Engineer: The target is a bacterial rhodanese-like domain-containing protein: MAETISRQELQEAISAGDVIVVETLRAEHFQQGHLPGAIHIQYEAIADRAGELLPDKDAQIVTYCSNTACRNCEIAANQLAAMGYTNVRKYAEGKQDWEEAGLPLEVPAAVKEATR

The starting design is a 71-residue minibinder: ENRLNRLIREVVRKVKEKYRDKFSSKFIDRYRRKVDALIAIYFEPYLKGWFTVYDIADQVYFMLEDIKKAQ

Predicted complex (target, then binder):
């Protein structure tokens, strides 16, 4: 089971700029709002995309999803560890905990228009 | 039909459709009580809009993969 990071520690790491935060949910959830600076790699894409998007295998990486009932971030973290990533943790309480704490989410500007 | 049963039917249909290359319908049906029980855990999050049918189908997939790997 992947090691966890608390909300408070994750906030500090984001503020310090020394963590890569990965949202592991489907694109529609990412587009509705994601943690500050997060990149999107759904769990199915980790094997194909991690080498490109996460080139430093020693970087501090945190995966997250919706809440404690969601296993996407655990699956993604375990896949990264199996691929040789050495500093991966999961934010198990996820986006729901972030929102309930009153913390802001980022919304991609193009998605805010919601139309084509 | 009550809303939980409708959700279960929709999720099971989605799992069988999306993961037909990974699991036969016979395999999924063999573990159907576990699948239904898992879906029920997500019912309240579903009603609150935290989970879609697709999201719950992913969680069912993870459980079925665990079962398959244990064999």
């Amino acid at each position: 089971m992947a090691e966890t990071i608390s909300r408070q520690e994750l906030q500090e790491a984001i503020s310090a700029g020394d963590v890569i935060v990965v949202e592991t949910l489907r694109a529609e959830h990412f587009q509705q709002g994601h943690l500050p600076g997060a990149i999107h790699i759904q769990y199915e894409a980790i094997a194909d995309r991690a080498g490109e998007l996460l080139p430093d295998k020693d970087a501090q990486i945190v995966t997250y999803c919706s809440n404690t009932a969601c296993r996407n971030c655990e699956i993604a973290a375990n896949q990264l560890a199996a691929m040789g990533y050495t500093n991966v943790r999961k934010y198990a309480e996820g986006k729901q905990d972030w929102e309930e704490a009153g913390l802001p989410l980022e919304v991609p500007a193009a998605v805010k228009e919601a139309t084509r | 039909e009550n809303r939980l049963n409708r959700l279960i039917r929709e999720v099971v249909r989605k799992v069988k459709e999306k993961y037909r290359d990974k699991f036969s319908s016979k395999f999924i049906d063999r573990y159907r009580r576990k699948v239904d029980a898992l879906i029920a855990i997500y019912f309240e999050p579903y009603l609150k809009g935290w989970f879609t049918v697709y999201d719950i189908a992913d969680q069912v997939y993870f459980m079925l993969e665990d079962i398959k790997k244990a064999q």

Where do they meet?

Analyst: The target site combines helical residues E28, H29, Y43, R71, N72, I75, K95, Q96 and E99 with loop residues R26, S66, N67, A69 and C70. The binder engages it mainly through helix 3 and the preceding loop, with help from helices 1 and 2. The structures are computed, so every effect on binding is a prediction rather than a measurement.

Engineer: What does Y42L+W50H+D58W+F62T do to the binder?

Analyst: It is predicted to be deleterious. In the start, binder Y42 rests on target A69, W50 on K95, Q96 and E99, and both D58 and F62 on Y43. The variant has no reliable placement, so no single change can be blamed.

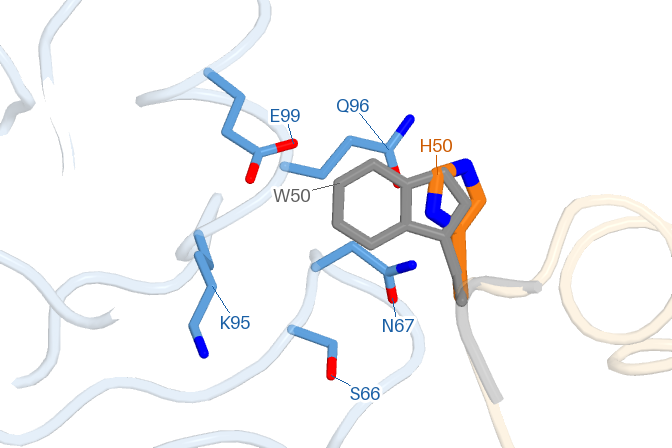
W50H overlaid on the earlier pose near target S66, N67, K95, Q96 and E99, with the old side chain gray, the new orange and target residues blue. The close-ups each come from a single predicted structure, whose polar contacts are dashed; the text goes by what most predictions agree on, which may be fewer bonds.

Engineer: And K18Y+Y19W+D55I+F62I?

Analyst: The calculation disfavors it against the start. Binder K18 forms a salt bridge with target E44, while Y19 and D55 hydrogen-bond to target Y43 and H29, respectively. Isoleucine cannot keep the H29 bond, though the new contacts are uncertain.

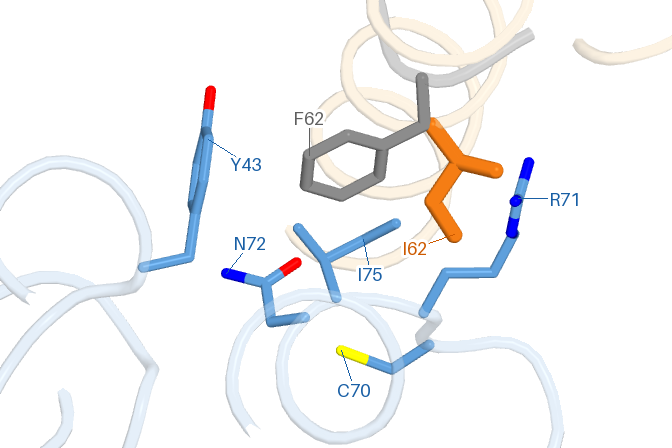
F62I overlaid on the earlier pose, with target Y43, C70, R71, N72 and I75.

Engineer: What about F62E alone?

Analyst: It is predicted to bind more weakly. On helix 3, binder F62 nestles among target Y43, R71, N72 and I75. The variant's pose is unresolved, but a charged carboxylate probably suits that partly nonpolar patch poorly, even with arginine nearby.

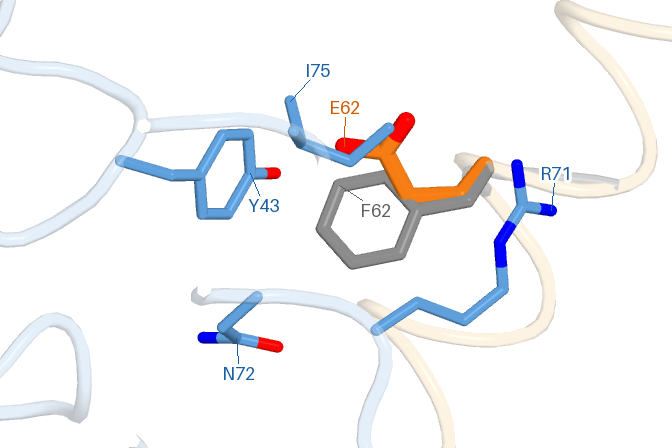
F62E overlaid on the earlier pose, with target Y43, R71, N72 and I75.

Engineer: How does Y42I+Y61I+M63W+D66Q fare?

Analyst: This step is disfavored, with no dependable pose. It removes the hydroxyl of binder Y42, which bonds to the backbone of target A69, and the charge of D66, which pairs with target R71. Binder Y61 and M63 only graze the target beforehand.

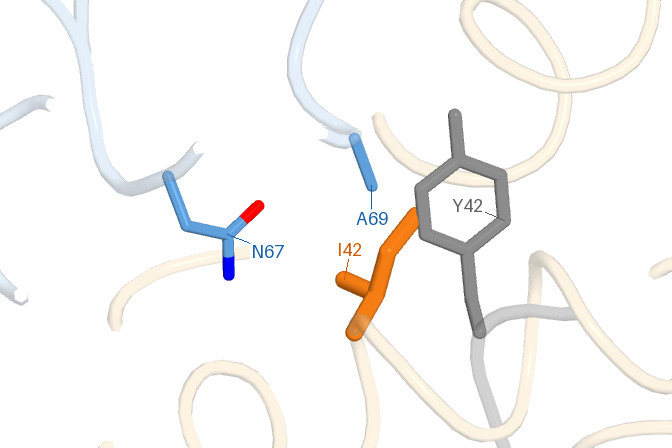
Y42I beside target N67 and A69.

Engineer: And K18R+F62L?

Analyst: Weaker binding is predicted, so the start remains the running best. Arginine keeps a positive charge near target R26, and leucine offers less packing surface than phenylalanine. Either could matter, as the new arrangement is unclear.

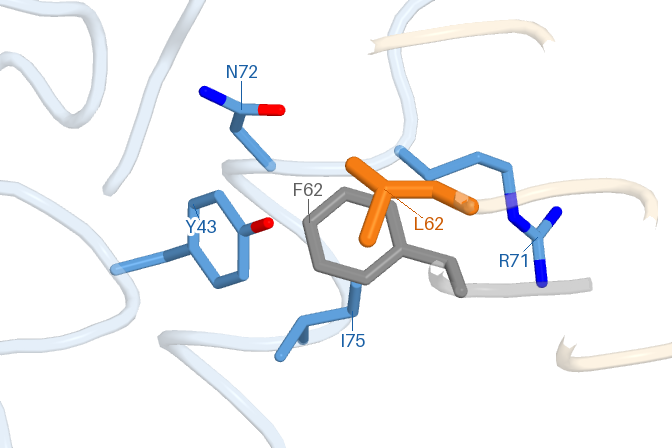
F62L with target Y43, R71, N72 and I75.

Engineer: What happens with P45N?

Analyst: It is predicted to bind far more tightly and becomes the running best. Proline at this helix 2 position makes no lasting target contact, whereas asparagine hydrogen-bonds to target N67. That bond plausibly outweighs the packing binder F51 loses against target S66 and N67. Removing proline may also ease the helix backbone.

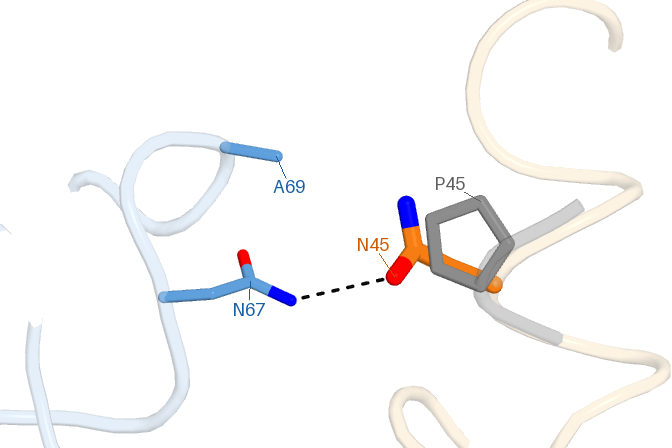
P45N beside target N67 and A69.

Engineer: With N45 in place, what does K18Y+D58Q+Q59M+F62Q do?

Analyst: The calculation strongly disfavors it. In the running best, binder D58 forms a salt bridge with target R26, and Q59 hydrogen-bonds to target N72 and the R71 backbone. Losing those groups along with the F62 ring may explain why no clear pose emerges.

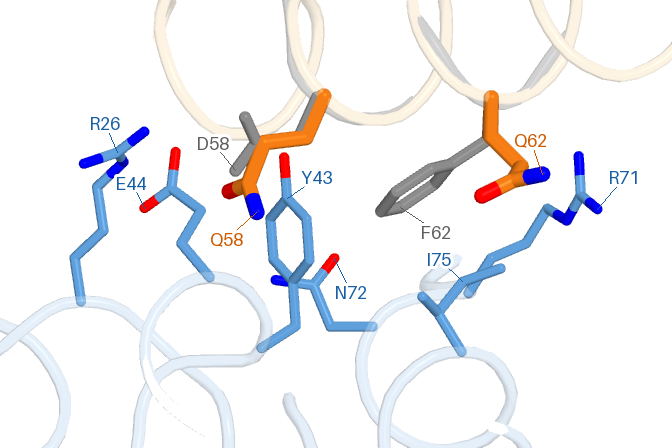
D58Q+F62Q overlaid on the earlier pose, with target R26, Y43, E44, R71, N72 and I75.

Engineer: And E10D?

Analyst: It is predicted to be neutral and is not kept. The change shortens a helix 1 side chain while preserving its charge, and neither version steadily touches the target.

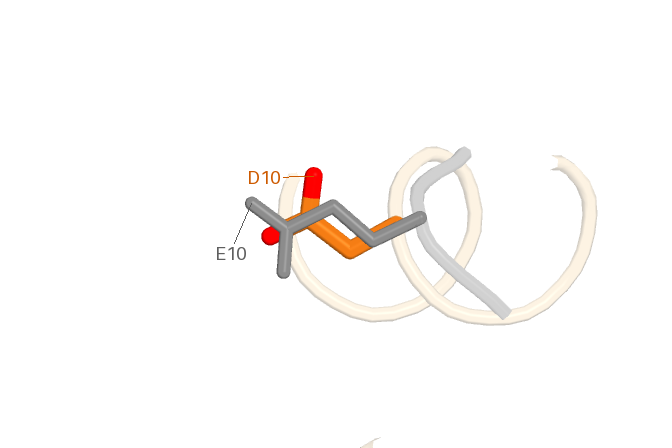
E10D, with no target residue close enough to draw.

Engineer: What about K18Q+D55Y+Q59V+Y61M?

Analyst: This variant is predicted to bind much more weakly. Bulky tyrosine replaces the aspartate bonded to target H29, and valine cannot reproduce glutamine's bonds to target R71 and N72. Disrupted polar pairing on helix 3 is a reasonable guess, without a trustworthy pose to confirm it.

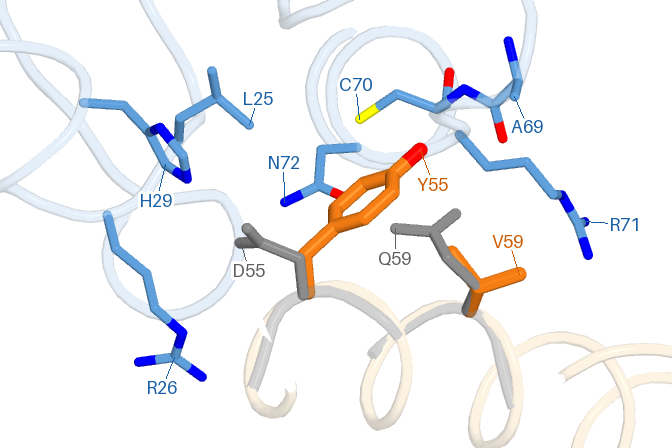
D55Y+Q59V overlaid on the earlier pose, with target residues including R26, H29, R71 and N72.

Engineer: And Y42R+D55Y+Q59W+F62S?

Analyst: A strongly deleterious effect is predicted. The original residues engage target A69, H29 and the patch around R71 and N72. Tryptophan may crowd the interface and serine may leave a gap, but the variant cannot be placed reliably.

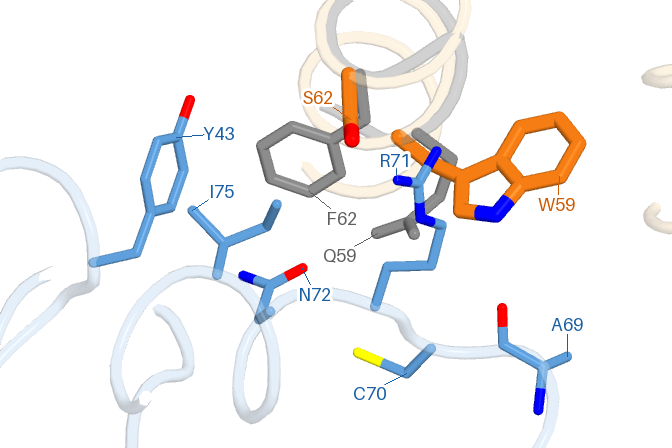
F62S+Q59W overlaid on the earlier pose, with target Y43, A69, C70, R71, N72 and I75.

Engineer: How does N45S+F62L compare?

Analyst: It is heavily disfavored by the calculation. Serine may be too short to reach target N67 as asparagine does, while leucine removes the ring beside target Y43. The geometry is uncertain, and this step does not separate the two effects.

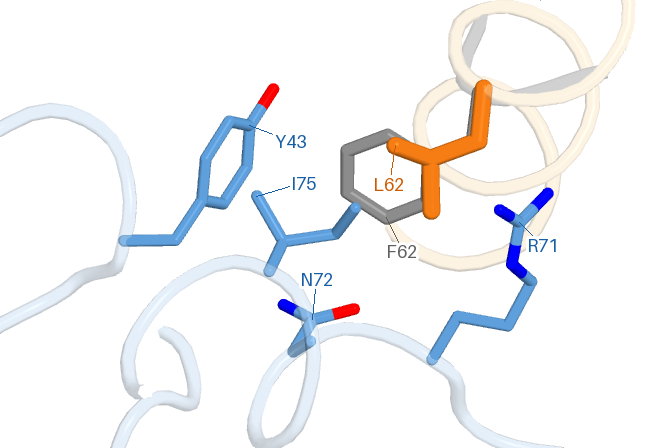
F62L overlaid on the earlier pose, with target Y43, R71, N72 and I75.

Engineer: What does K18M+F23L do?

Analyst: The pair is predicted to be beneficial and joins N45 in the running best. Binder K18 pairs with target E44 but also sits near positive R26. Methionine gives up the salt bridge and only brushes R26, without the repulsion. The close approach of binder D58 to like-charged target E44 also disappears. Charge relief could explain the gain, though F23L may contribute from its loop, where neither residue holds a target contact.

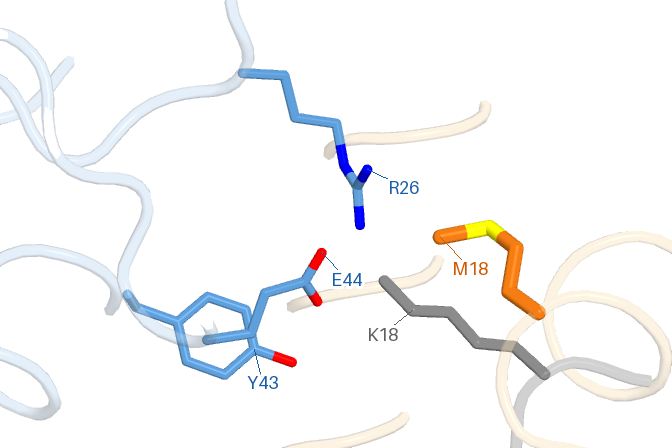
K18M with target R26, Y43 and E44.

Engineer: And E10D on this background?

Analyst: The prediction is again neutral, and E10 stays. Neither acid finds a steady partner on the target.

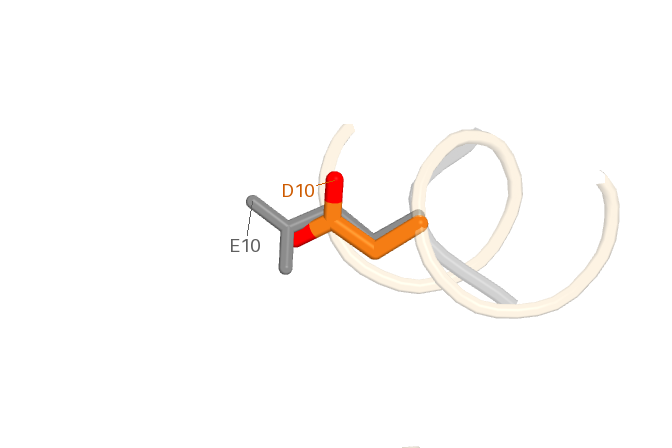
E10D, with no target residue near enough to show.

Engineer: What about D58L?

Analyst: The calculation disfavors it. Leucine lies against target Y43 but forfeits the salt bridge to R26, and binder Y19 loses its hydrogen bond to Y43. Binder W50 gains a backbone bond to target S66 and Y54 gains packing against R26, apparently too little to compensate.

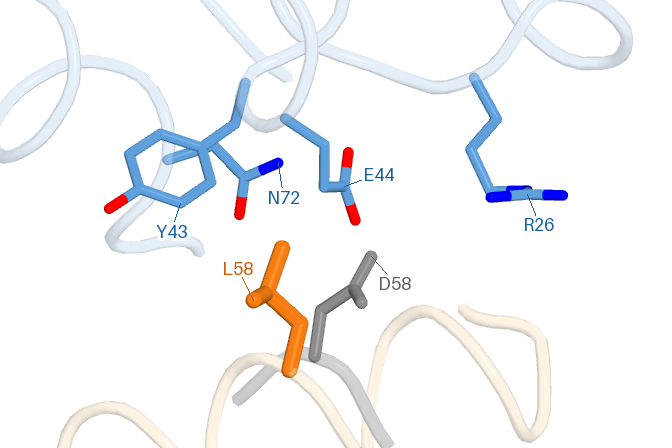
D58L with target R26, Y43, E44 and N72.

Engineer: And E10D+K14V?

Analyst: Predicted binding is essentially unchanged, so neither change is carried forward here. These helix 1 positions lack steady target contacts before and after. Binder M18 and Y54 settle against target R26, without evident benefit.

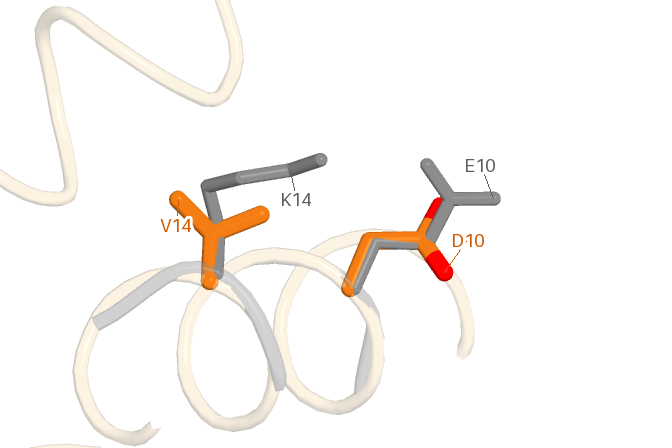
E10D+K14V, with no target residue close enough to draw.

Engineer: What does F62L do by itself?

Analyst: It is predicted to bind more weakly than the running best. Leucine still touches target Y43, R71 and I75, and its backbone bonds to R71, but the packing against N72 is gone. Binder Y54 gains contact with target R26. The broad, flat phenylalanine ring seems to fill its site better.

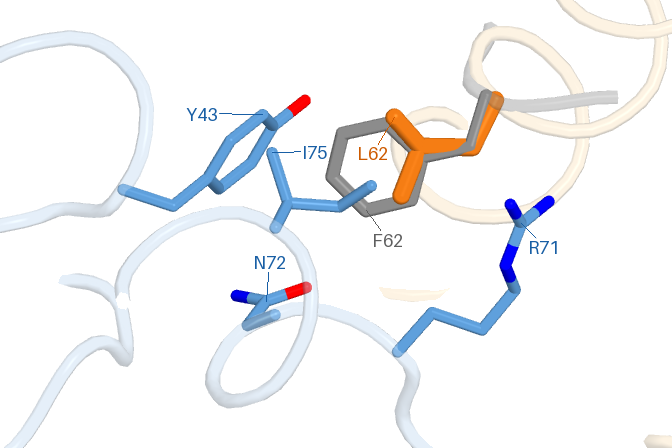
F62L among target Y43, R71, N72 and I75.

Engineer: And E10D+K14V+Y19F+I41S?

Analyst: This step is favored by the calculation and becomes the running best. Without its hydroxyl, binder residue 19 only skims target Y43, and binder D58 now hydrogen-bonds to Y43 instead. Position 41 on helix 2, like 10 and 14, has no steady target contact either way. Since E10D+K14V alone is neutral, Y19F, I41S or both probably matter, but the contacts cannot settle which.

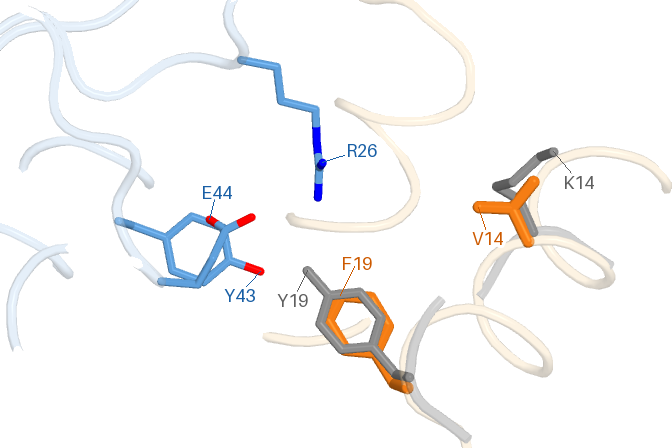
Y19F+K14V with target R26, Y43 and E44.

Engineer: Which design ranks highest overall?

Analyst: The one carrying E10D+K14V+K18M+Y19F+F23L+I41S+P45N, which has a confidently modeled interface and is predicted to bind far more tightly than the start: ENRLNRLIRDVVRVVKEMFRDKLSSKFIDRYRRKVDALIASYFENYLKGWFTVYDIADQVYFMLEDIKKAQ

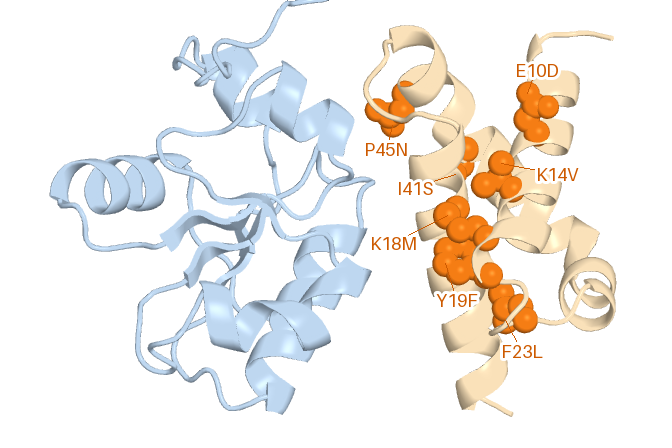
The final complex, with the target pale blue, the binder pale orange and side chains that differ from the start as orange spheres.

Engineer: What does this target want from a binder?

Analyst: The clearest predicted preferences come from single changes: asparagine at binder 45 to bond with target N67, aspartate at 58 to pair with R26, and phenylalanine at 62 to cover Y43, R71, N72 and I75.

Other contacts carry the modeled interface but are not tested singly. Among the binder's aromatics, Y42 meets target A69, W50 meets K95 and Q96, F51 meets A69 and C70, and Y54 meets R26. Among its polar residues, D55 bonds to target H29, Q59 to N72 and the R71 backbone, and D66 pairs with R71.

The predictions also favor uncharged methionine at binder 18 and phenylalanine at 19, though each is seen only alongside other changes. They disfavor proline at 45, leucine at 58, a smaller or charged residue at 62, and replacing several helix 3 contacts at once.